The starting design was an antibody Fv modelled against the toxin component of a Fic family toxin-antitoxin system from Actinomycetes. Its heavy chain lay across helices and a loop of the toxin, while its light chain touched a second loop.

Target: MSPVIRVDVGWVLQIQSAISPLNVPIADWGVLGFMADRHKFERERGVLYYEEPASRAATFLHTALLLRPFTDYNLVVGWSCTSQYMHVSGQPLQAKDDDLYELAQAVRAQEADLRTIAQRLEAWRTG

Starting design: VH: QVQLVESGGGLVQPGRSLRLSCAASGFSKIYSEMHWVRQVPGKGLEWVSGISLFDDSKVYADFVKGRFTIARDNAKNSLFLQMNSLRAEDTALYYCAKVDLSLYSSGQYFDVWGQGTTVTVSS VL: AIQMTQSPSSLSASVGDRVTITCRTSQTDRKYFNWYQQKPGKAPKLLIYDGSKLQSGVPSRFSGSGYGTDFTLTISSLQPEDFATYFCQQFYSQPSAFGQGTKVEIK

Here is the predicted structure of the unmutated complex.
Amino acid sequence: MSPVIRVDVGWVLQIQSAISPLNVPIADWGVLGFMADRHKFERERGVLYYEEPASRAATFLHTALLLRPFTDYNLVVGWSCTSQYMHVSGQPLQAKDDDLYELAQAVRAQEADLRTIAQRLEAWRTG
Amino acid sequence: QVQLVESGGGLVQPGRSLRLSCAASGFSKIYSEMHWVRQVPGKGLEWVSGISLFDDSKVYADFVKGRFTIARDNAKNSLFLQMNSLRAEDTALYYCAKVDLSLYSSGQYFDVWGQGTTVTVSS
Amino acid sequence: AIQMTQSPSSLSASVGDRVTITCRTSQTDRKYFNWYQQKPGKAPKLLIYDGSKLQSGVPSRFSGSGYGTDFTLTISSLQPEDFATYFCQQFYSQPSAFGQGTKVEIK
């Protein structure tokens, strides 16, 4: 059984700061907390809702695009969190910008869901 | 290779309107923030407006707020600046410029510029 | 809004001279301070970013430094192709601000 990588708000804010040092305001602290915690939610004691690394990583992008914890840059921060989570989980990604843009647009339009994101992440793994 | 080509400049009377276009190619729709920067003859560069390409967040310099509107059409890879209620002090060479927002970007700066389009506001 | 004061507004120098241009910002954060070169009829070109980092393809005779709210662009040995106007910029919490420029003329 592979160890589950767990991250927190501090990890998300470090990534946001690396991308957007322009002090982009937090629009909703509650959403930010949800974004940071969603990947590690349990449906019962010791059992995660998101059992695969790609499903856990997808929660960051999905939450950022739909619930917008920041006033701007939600796509770039959300994707960077997703990409970094896959990396620290041992499954680094490579994605074409156009493919990512199309996925993000579909998610915002609610034409693609968390499962679609996870499937794309699995297809984009390099290792 | 990213290329930016501005158009739509010209001579207009004060109080009139003009619409600038910027045709863009080879840029990332995810990691690009697009801007208008103008150069006033004999002075310098002034930032005018910017837009994020995904979140559609728009920001304006105070001296154009309420008169200028930035917009984009991602299907045509185009950026626009609608300039209303033009004044003589809006006379400038208008540049379209890009910022790279990737996580491993080395900083915040305008990495690609167009050649500019001239706007002259005169009686 | 960020206030940028650049000096001198113009200078004349000979090939081989050491040239120093200064820029003062009202912003105390030293991040995203940039220098651009603009030759006549051309768009600005990035030389130095984030205070002191040299952009790829820019000759090593260009360097940037800063102390407090003062930033400096130095050309260690002026070449004929370096006559141009130089702008400082700070890209911090939009809007971005530019200095008024320094025109460098070669004698």

All structures and effects on binding described here were computed, so they are plausible estimates rather than measurements. Binder residues carry H: (heavy) or L: (light), target residues have no prefix, and numbering is sequential along each chain.

H:Ile30 and H:Phe54 rested on a largely hydrophobic helical surface around Leu75 and Tyr101. Polar residues of CDR-H2 hydrogen bonded to the stretch from Asp72 to Asn74, while CDR-H3 and the light chain met Pro21 and Leu22. Each candidate was compared with the baseline, the best design up to that point.

The first candidate combined H:S57T in CDR-H2 with H:L101I in CDR-H3. It outperformed the start in silico and became the baseline. H:Thr57 kept serine's hydrogen bond and packing with Asp72 and added a bond to the Thr71 backbone, while H:Ile101 lay against Tyr73 as leucine had. Nearby, H:Asp55 gained a hydrogen bond to Asn74. Beta branching may have steadied both loops without changing their chemistry, though neither mutation was tested alone.

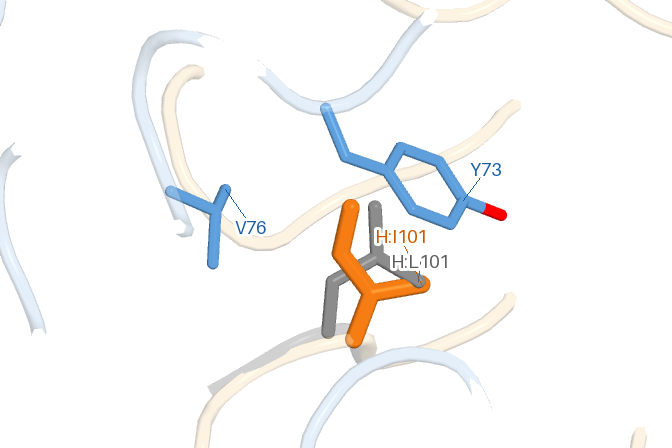
H:L101I beside Tyr73 and Val76, with the old side chain in gray, the new one in orange and target residues in blue. In every panel, a dashed line is a polar contact in that particular model; the description keeps to bonds found in a majority of the models.

L:S93E, in CDR-L3, was computed to be neutral and was not kept. Serine and glutamate alike only grazed Leu22, so the added charge apparently found no partner.

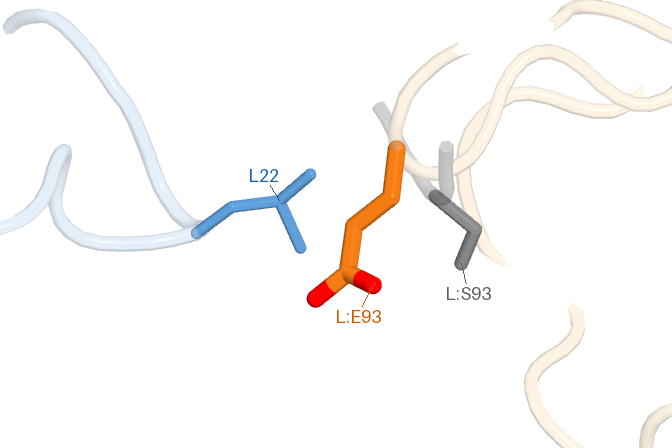
L:S93E near Leu22.

Pairing H:S52R in CDR-H2 with H:L103T in CDR-H3 gave a candidate far inferior by the score. In the baseline, H:Ser52 hydrogen bonded to Asp72, and H:Leu103 covered Ala18 and Ile19. The candidate could not be placed reliably, leaving its contacts unknown. Arginine may have been too bulky despite its complementary charge, or threonine too short and polar for the helical patch.

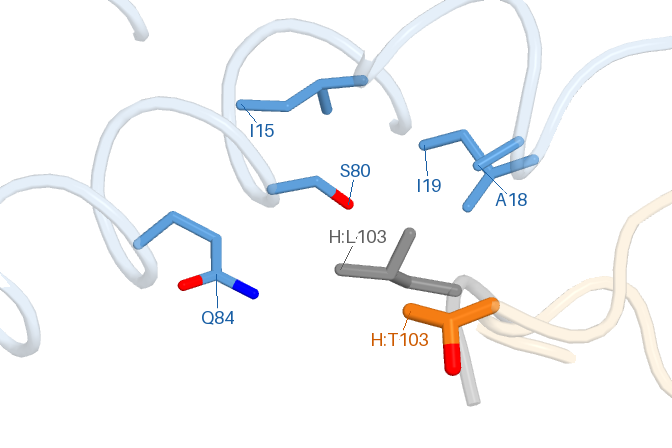
H:L103T with Ile15, Ala18, Ile19, Ser80 and Gln84.

H:Q108Y in CDR-H3 and L:Q94R in CDR-L3 were together computed to be favorable, and both were carried forward. Where glutamine had touched Pro21, the broader H:Tyr108 covered Leu22 as well. L:Gln94 had lacked a steady partner, whereas L:Arg94 formed a salt bridge with Asp72. Either gain might have offset the accompanying loss of a salt bridge between H:Asp55 and Arg108.

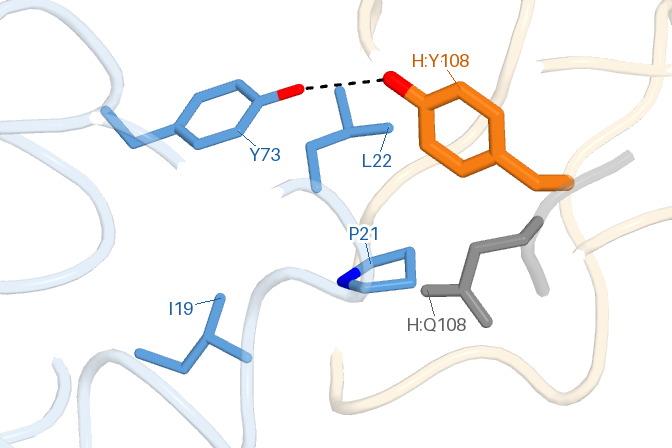
H:Q108Y among Ile19, Pro21, Leu22 and Tyr73.

The next candidate carried H:I30V in CDR-H1 and L:Y32Q in CDR-L1. Superior by the score, it became the baseline. H:Val30 gave up contact with Asp97 but stayed against Leu75, Leu100 and Tyr101, and L:Gln32 touched Pro21 as tyrosine had. Elsewhere, H:Asp55 regained its bridge to Arg108, H:Ile101 reached Val76 and H:Leu103 reached Ala18. The mutated residues' own contacts did not explain the gain; perhaps smaller side chains let neighboring loops settle.

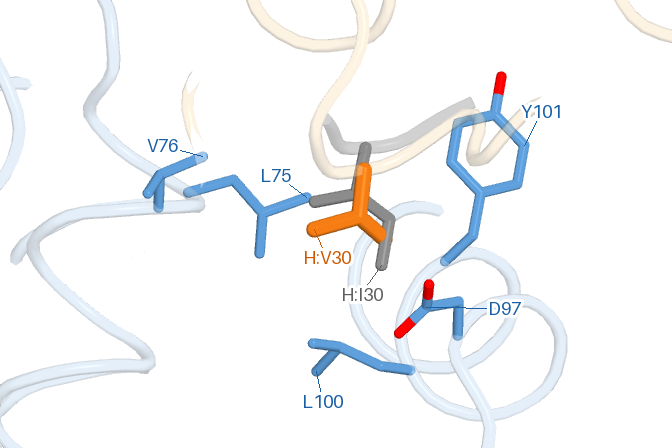
H:I30V with Leu75, Val76, Asp97, Leu100 and Tyr101.

H:V30D with H:D55S underperformed severely in silico, and no dependable pose emerged. The first mutation put a charge where valine had met hydrophobic residues, which usually carries a desolvation cost. The second removed the CDR-H2 carboxylate that engaged Arg108, Asn74 and the backbone of Asn74 and Leu75. Either could have been responsible.

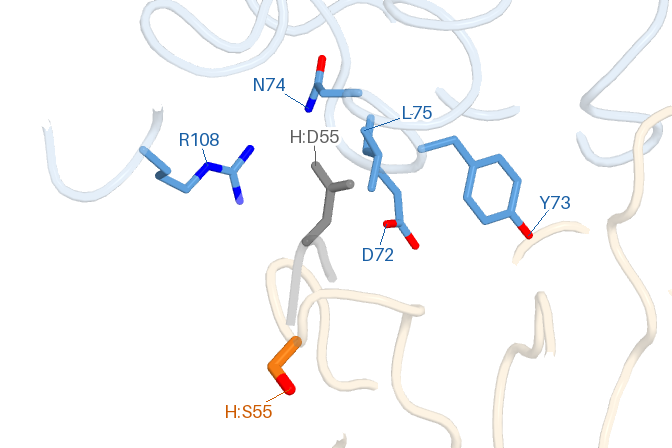
H:D55S, laid onto the baseline pose, with Asp72, Tyr73, Asn74, Leu75 and Arg108.

The combination of H:D55R and L:S93M was computed to be strongly unfavorable. H:Arg55 held no steady contact in place of aspartate's polar network, and H:Thr57 lost its bond to Thr71. L:Met93 reached Pro25, where serine had only brushed Leu22. Reversing the charge near Arg108 seemed the likelier cause, although the pairing left that unproven.

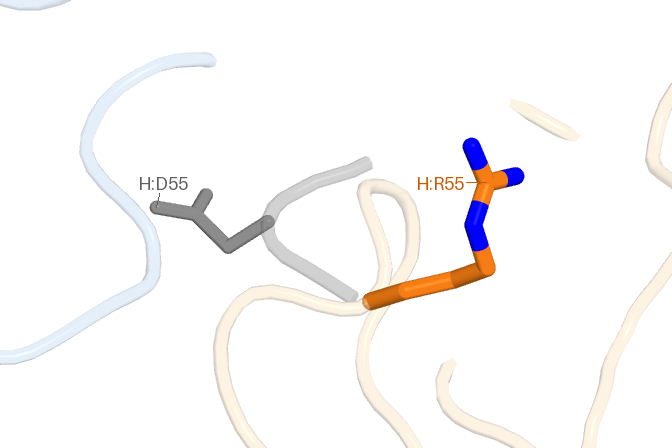
H:D55R, with the old binder laid onto the new pose and no target residue close enough to draw.

H:L103Y alone came out about level with the baseline, which was retained. Tyrosine kept leucine's contacts with Ala18 and Ile19 and extended to Ile15, Ser80 and Gln84. The site evidently had room for a ring, but touching more of the target brought no predicted benefit.

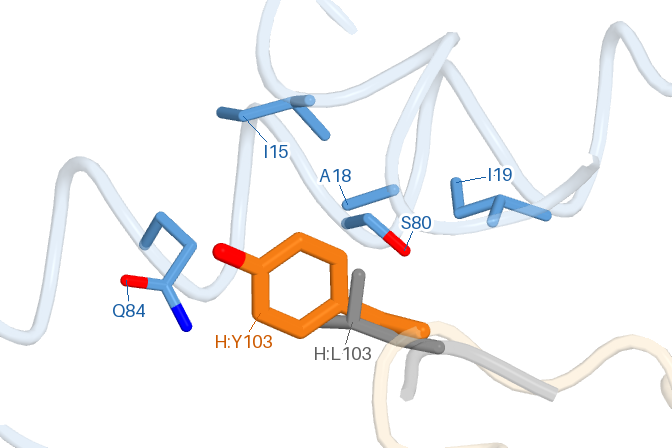
H:L103Y with Ile15, Ala18, Ile19, Ser80 and Gln84.

H:Y108D was inferior by the score. Aspartate hydrogen bonded to Ser20 and still touched Pro21, but tyrosine's contact with Leu22 disappeared, and L:Gln32 came away from Pro21. Covering this loop's nonpolar side chains appeared to matter more than adding hydrogen bonds.

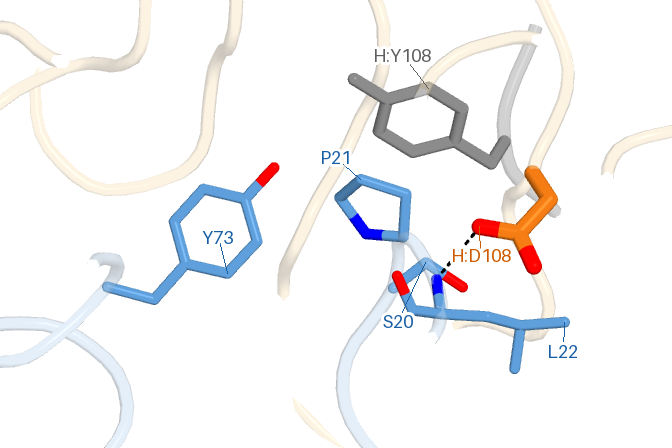
H:Y108D beside Ser20, Pro21, Leu22 and Tyr73.

A candidate bearing H:F54M in CDR-H2 and H:Y104R in CDR-H3 underperformed by a wide margin in silico. Methionine retained Leu75, Tyr101, Ala104 and Gln105 as neighbors but missed Leu65, which phenylalanine had reached. H:Arg104 lost tyrosine's contact with Ala18, and H:Asp55 lost its salt bridge and some hydrogen bonds. A flexible chain may have filled the pocket less well than a rigid ring, though arginine could also have contributed.

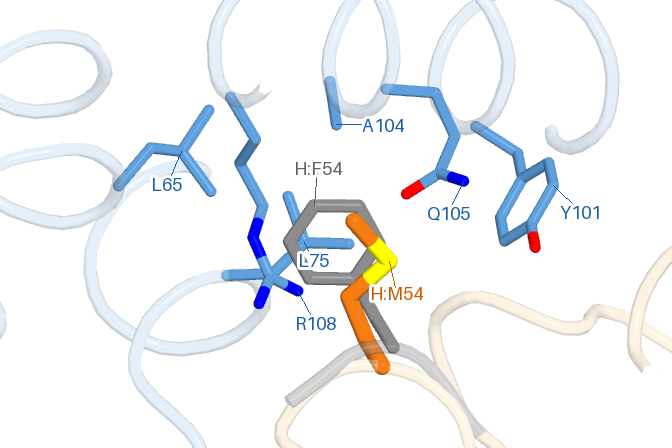
H:F54M among Leu65, Leu75, Tyr101, Ala104, Gln105 and Arg108.

H:V30R together with H:Y104M was computed to be highly unfavorable. The binder shifted: H:Arg30 left valine's hydrophobic site and merely skimmed Gln105, while H:Ser28 and H:Lys29 parted from Asp97 and Tyr101. H:Met104 exchanged Ala18 for glancing contacts with Trp79 and Asp97. As with aspartate earlier, the result suggested that heavy position 30 tolerated charge poorly, although neither mutation there was isolated.

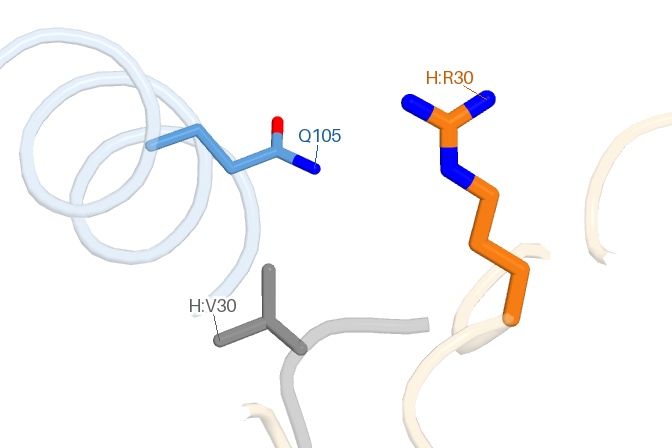
H:V30R near Gln105, with the old binder laid onto the new pose.

On its own, H:Y104N made no appreciable difference to the score and was not adopted. Asparagine had no steady target contact, so tyrosine's packing against Ala18 seemed dispensable. This pointed toward H:F54M and H:V30R in the preceding losses, without clearing arginine or methionine at heavy position 104.

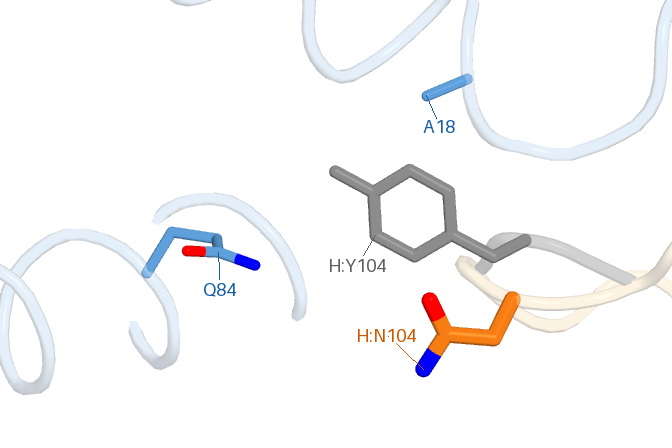
H:Y104N with Ala18 and Gln84.

H:L53P, in CDR-H2, outperformed the baseline in silico and was kept. Leucine had scarcely reached Tyr101, whereas proline sat against Tyr73, as H:Ser52 now did too. H:Asp55 hydrogen bonded to the backbone of Tyr73 instead of Leu75 and no longer pressed against the like-charged Asp72, though it remained close. Proline restricts the backbone and may have held the loop in a shape suited to this surface.

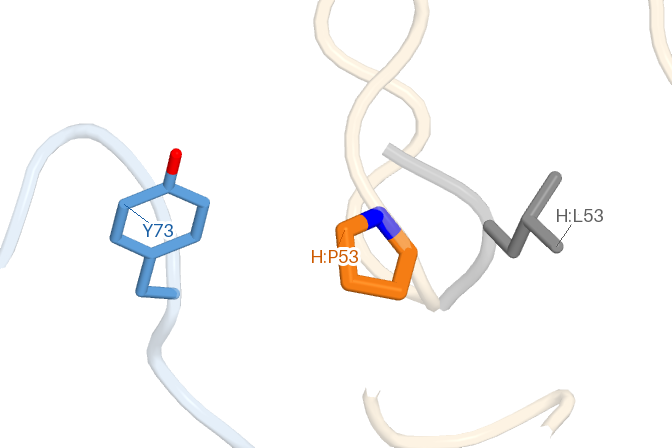
H:L53P beside Tyr73.

Combining H:S28L in CDR-H1 with H:Y108D proved far inferior by the score. Leucine could not reproduce serine's hydrogen bond to Asp97, and aspartate kept only a faint contact with Pro21 where tyrosine had covered Pro21 and Leu22. The pose shifted, and neighboring CDR-H1 residues lost packing. H:Y108D had been less damaging alone, which hinted at a role for H:Ser28, although the baselines differed.

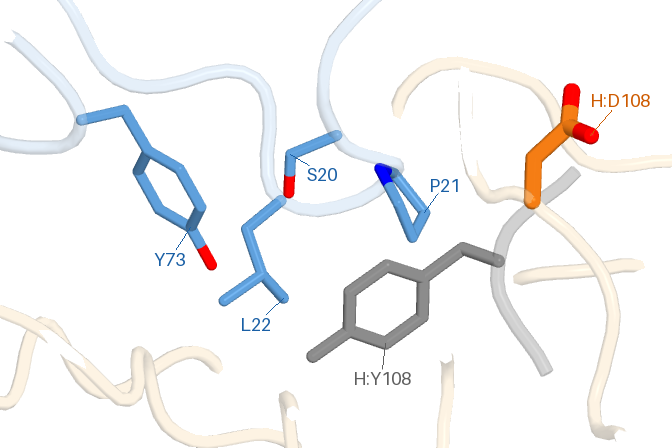
H:Y108D with Ser20, Pro21, Leu22 and Tyr73.

The best design was therefore the candidate that introduced H:L53P, which also carried H:I30V, H:S57T, H:L101I, H:Q108Y, L:Y32Q and L:Q94R. It far outperformed the start in silico, and its interface was predicted with confidence.

Final design: VH: QVQLVESGGGLVQPGRSLRLSCAASGFSKVYSEMHWVRQVPGKGLEWVSGISPFDDTKVYADFVKGRFTIARDNAKNSLFLQMNSLRAEDTALYYCAKVDISLYSSGYYFDVWGQGTTVTVSS VL: AIQMTQSPSSLSASVGDRVTITCRTSQTDRKQFNWYQQKPGKAPKLLIYDGSKLQSGVPSRFSGSGYGTDFTLTISSLQPEDFATYFCQQFYSRPSAFGQGTKVEIK

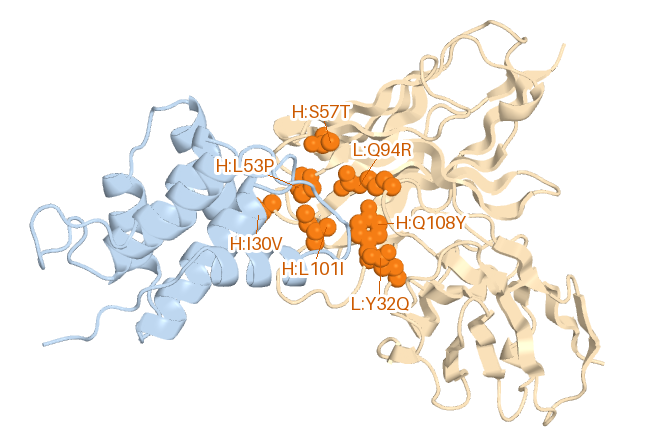
The final complex, with the target in pale blue, the binder in pale orange and side chains that differ from the start as orange spheres.

Taken together, the predictions favored a binder that engaged three regions of this target. The helical surface around Leu75 and Tyr101 suited a compact hydrophobic residue such as H:Val30 and an aromatic one such as H:Phe54, with H:Ser28 bonding to Asp97 alongside. The stretch from Asp72 to Asn74 suited small hydroxyl side chains (H:Ser52, H:Thr57), a carboxylate that also reached Arg108 (H:Asp55), a positive partner for Asp72 (L:Arg94), and nonpolar packing around Tyr73 (H:Pro53, H:Ile101). Pro21 and Leu22 suited aromatic cover from H:Tyr108 and L:Phe91. Of these preferences, only H:Pro53 and H:Tyr108 were supported by single mutations.

Heavy positions 103 and 104 and light position 93 accepted some variation without predicted gain. The predictions disfavored aspartate at heavy position 108 and, on the evidence of paired mutations, a charge in place of H:Val30, bulk in place of H:Ser52, and loss of the H:Ser28 hydroxyl, the H:Phe54 ring or the H:Asp55 carboxylate.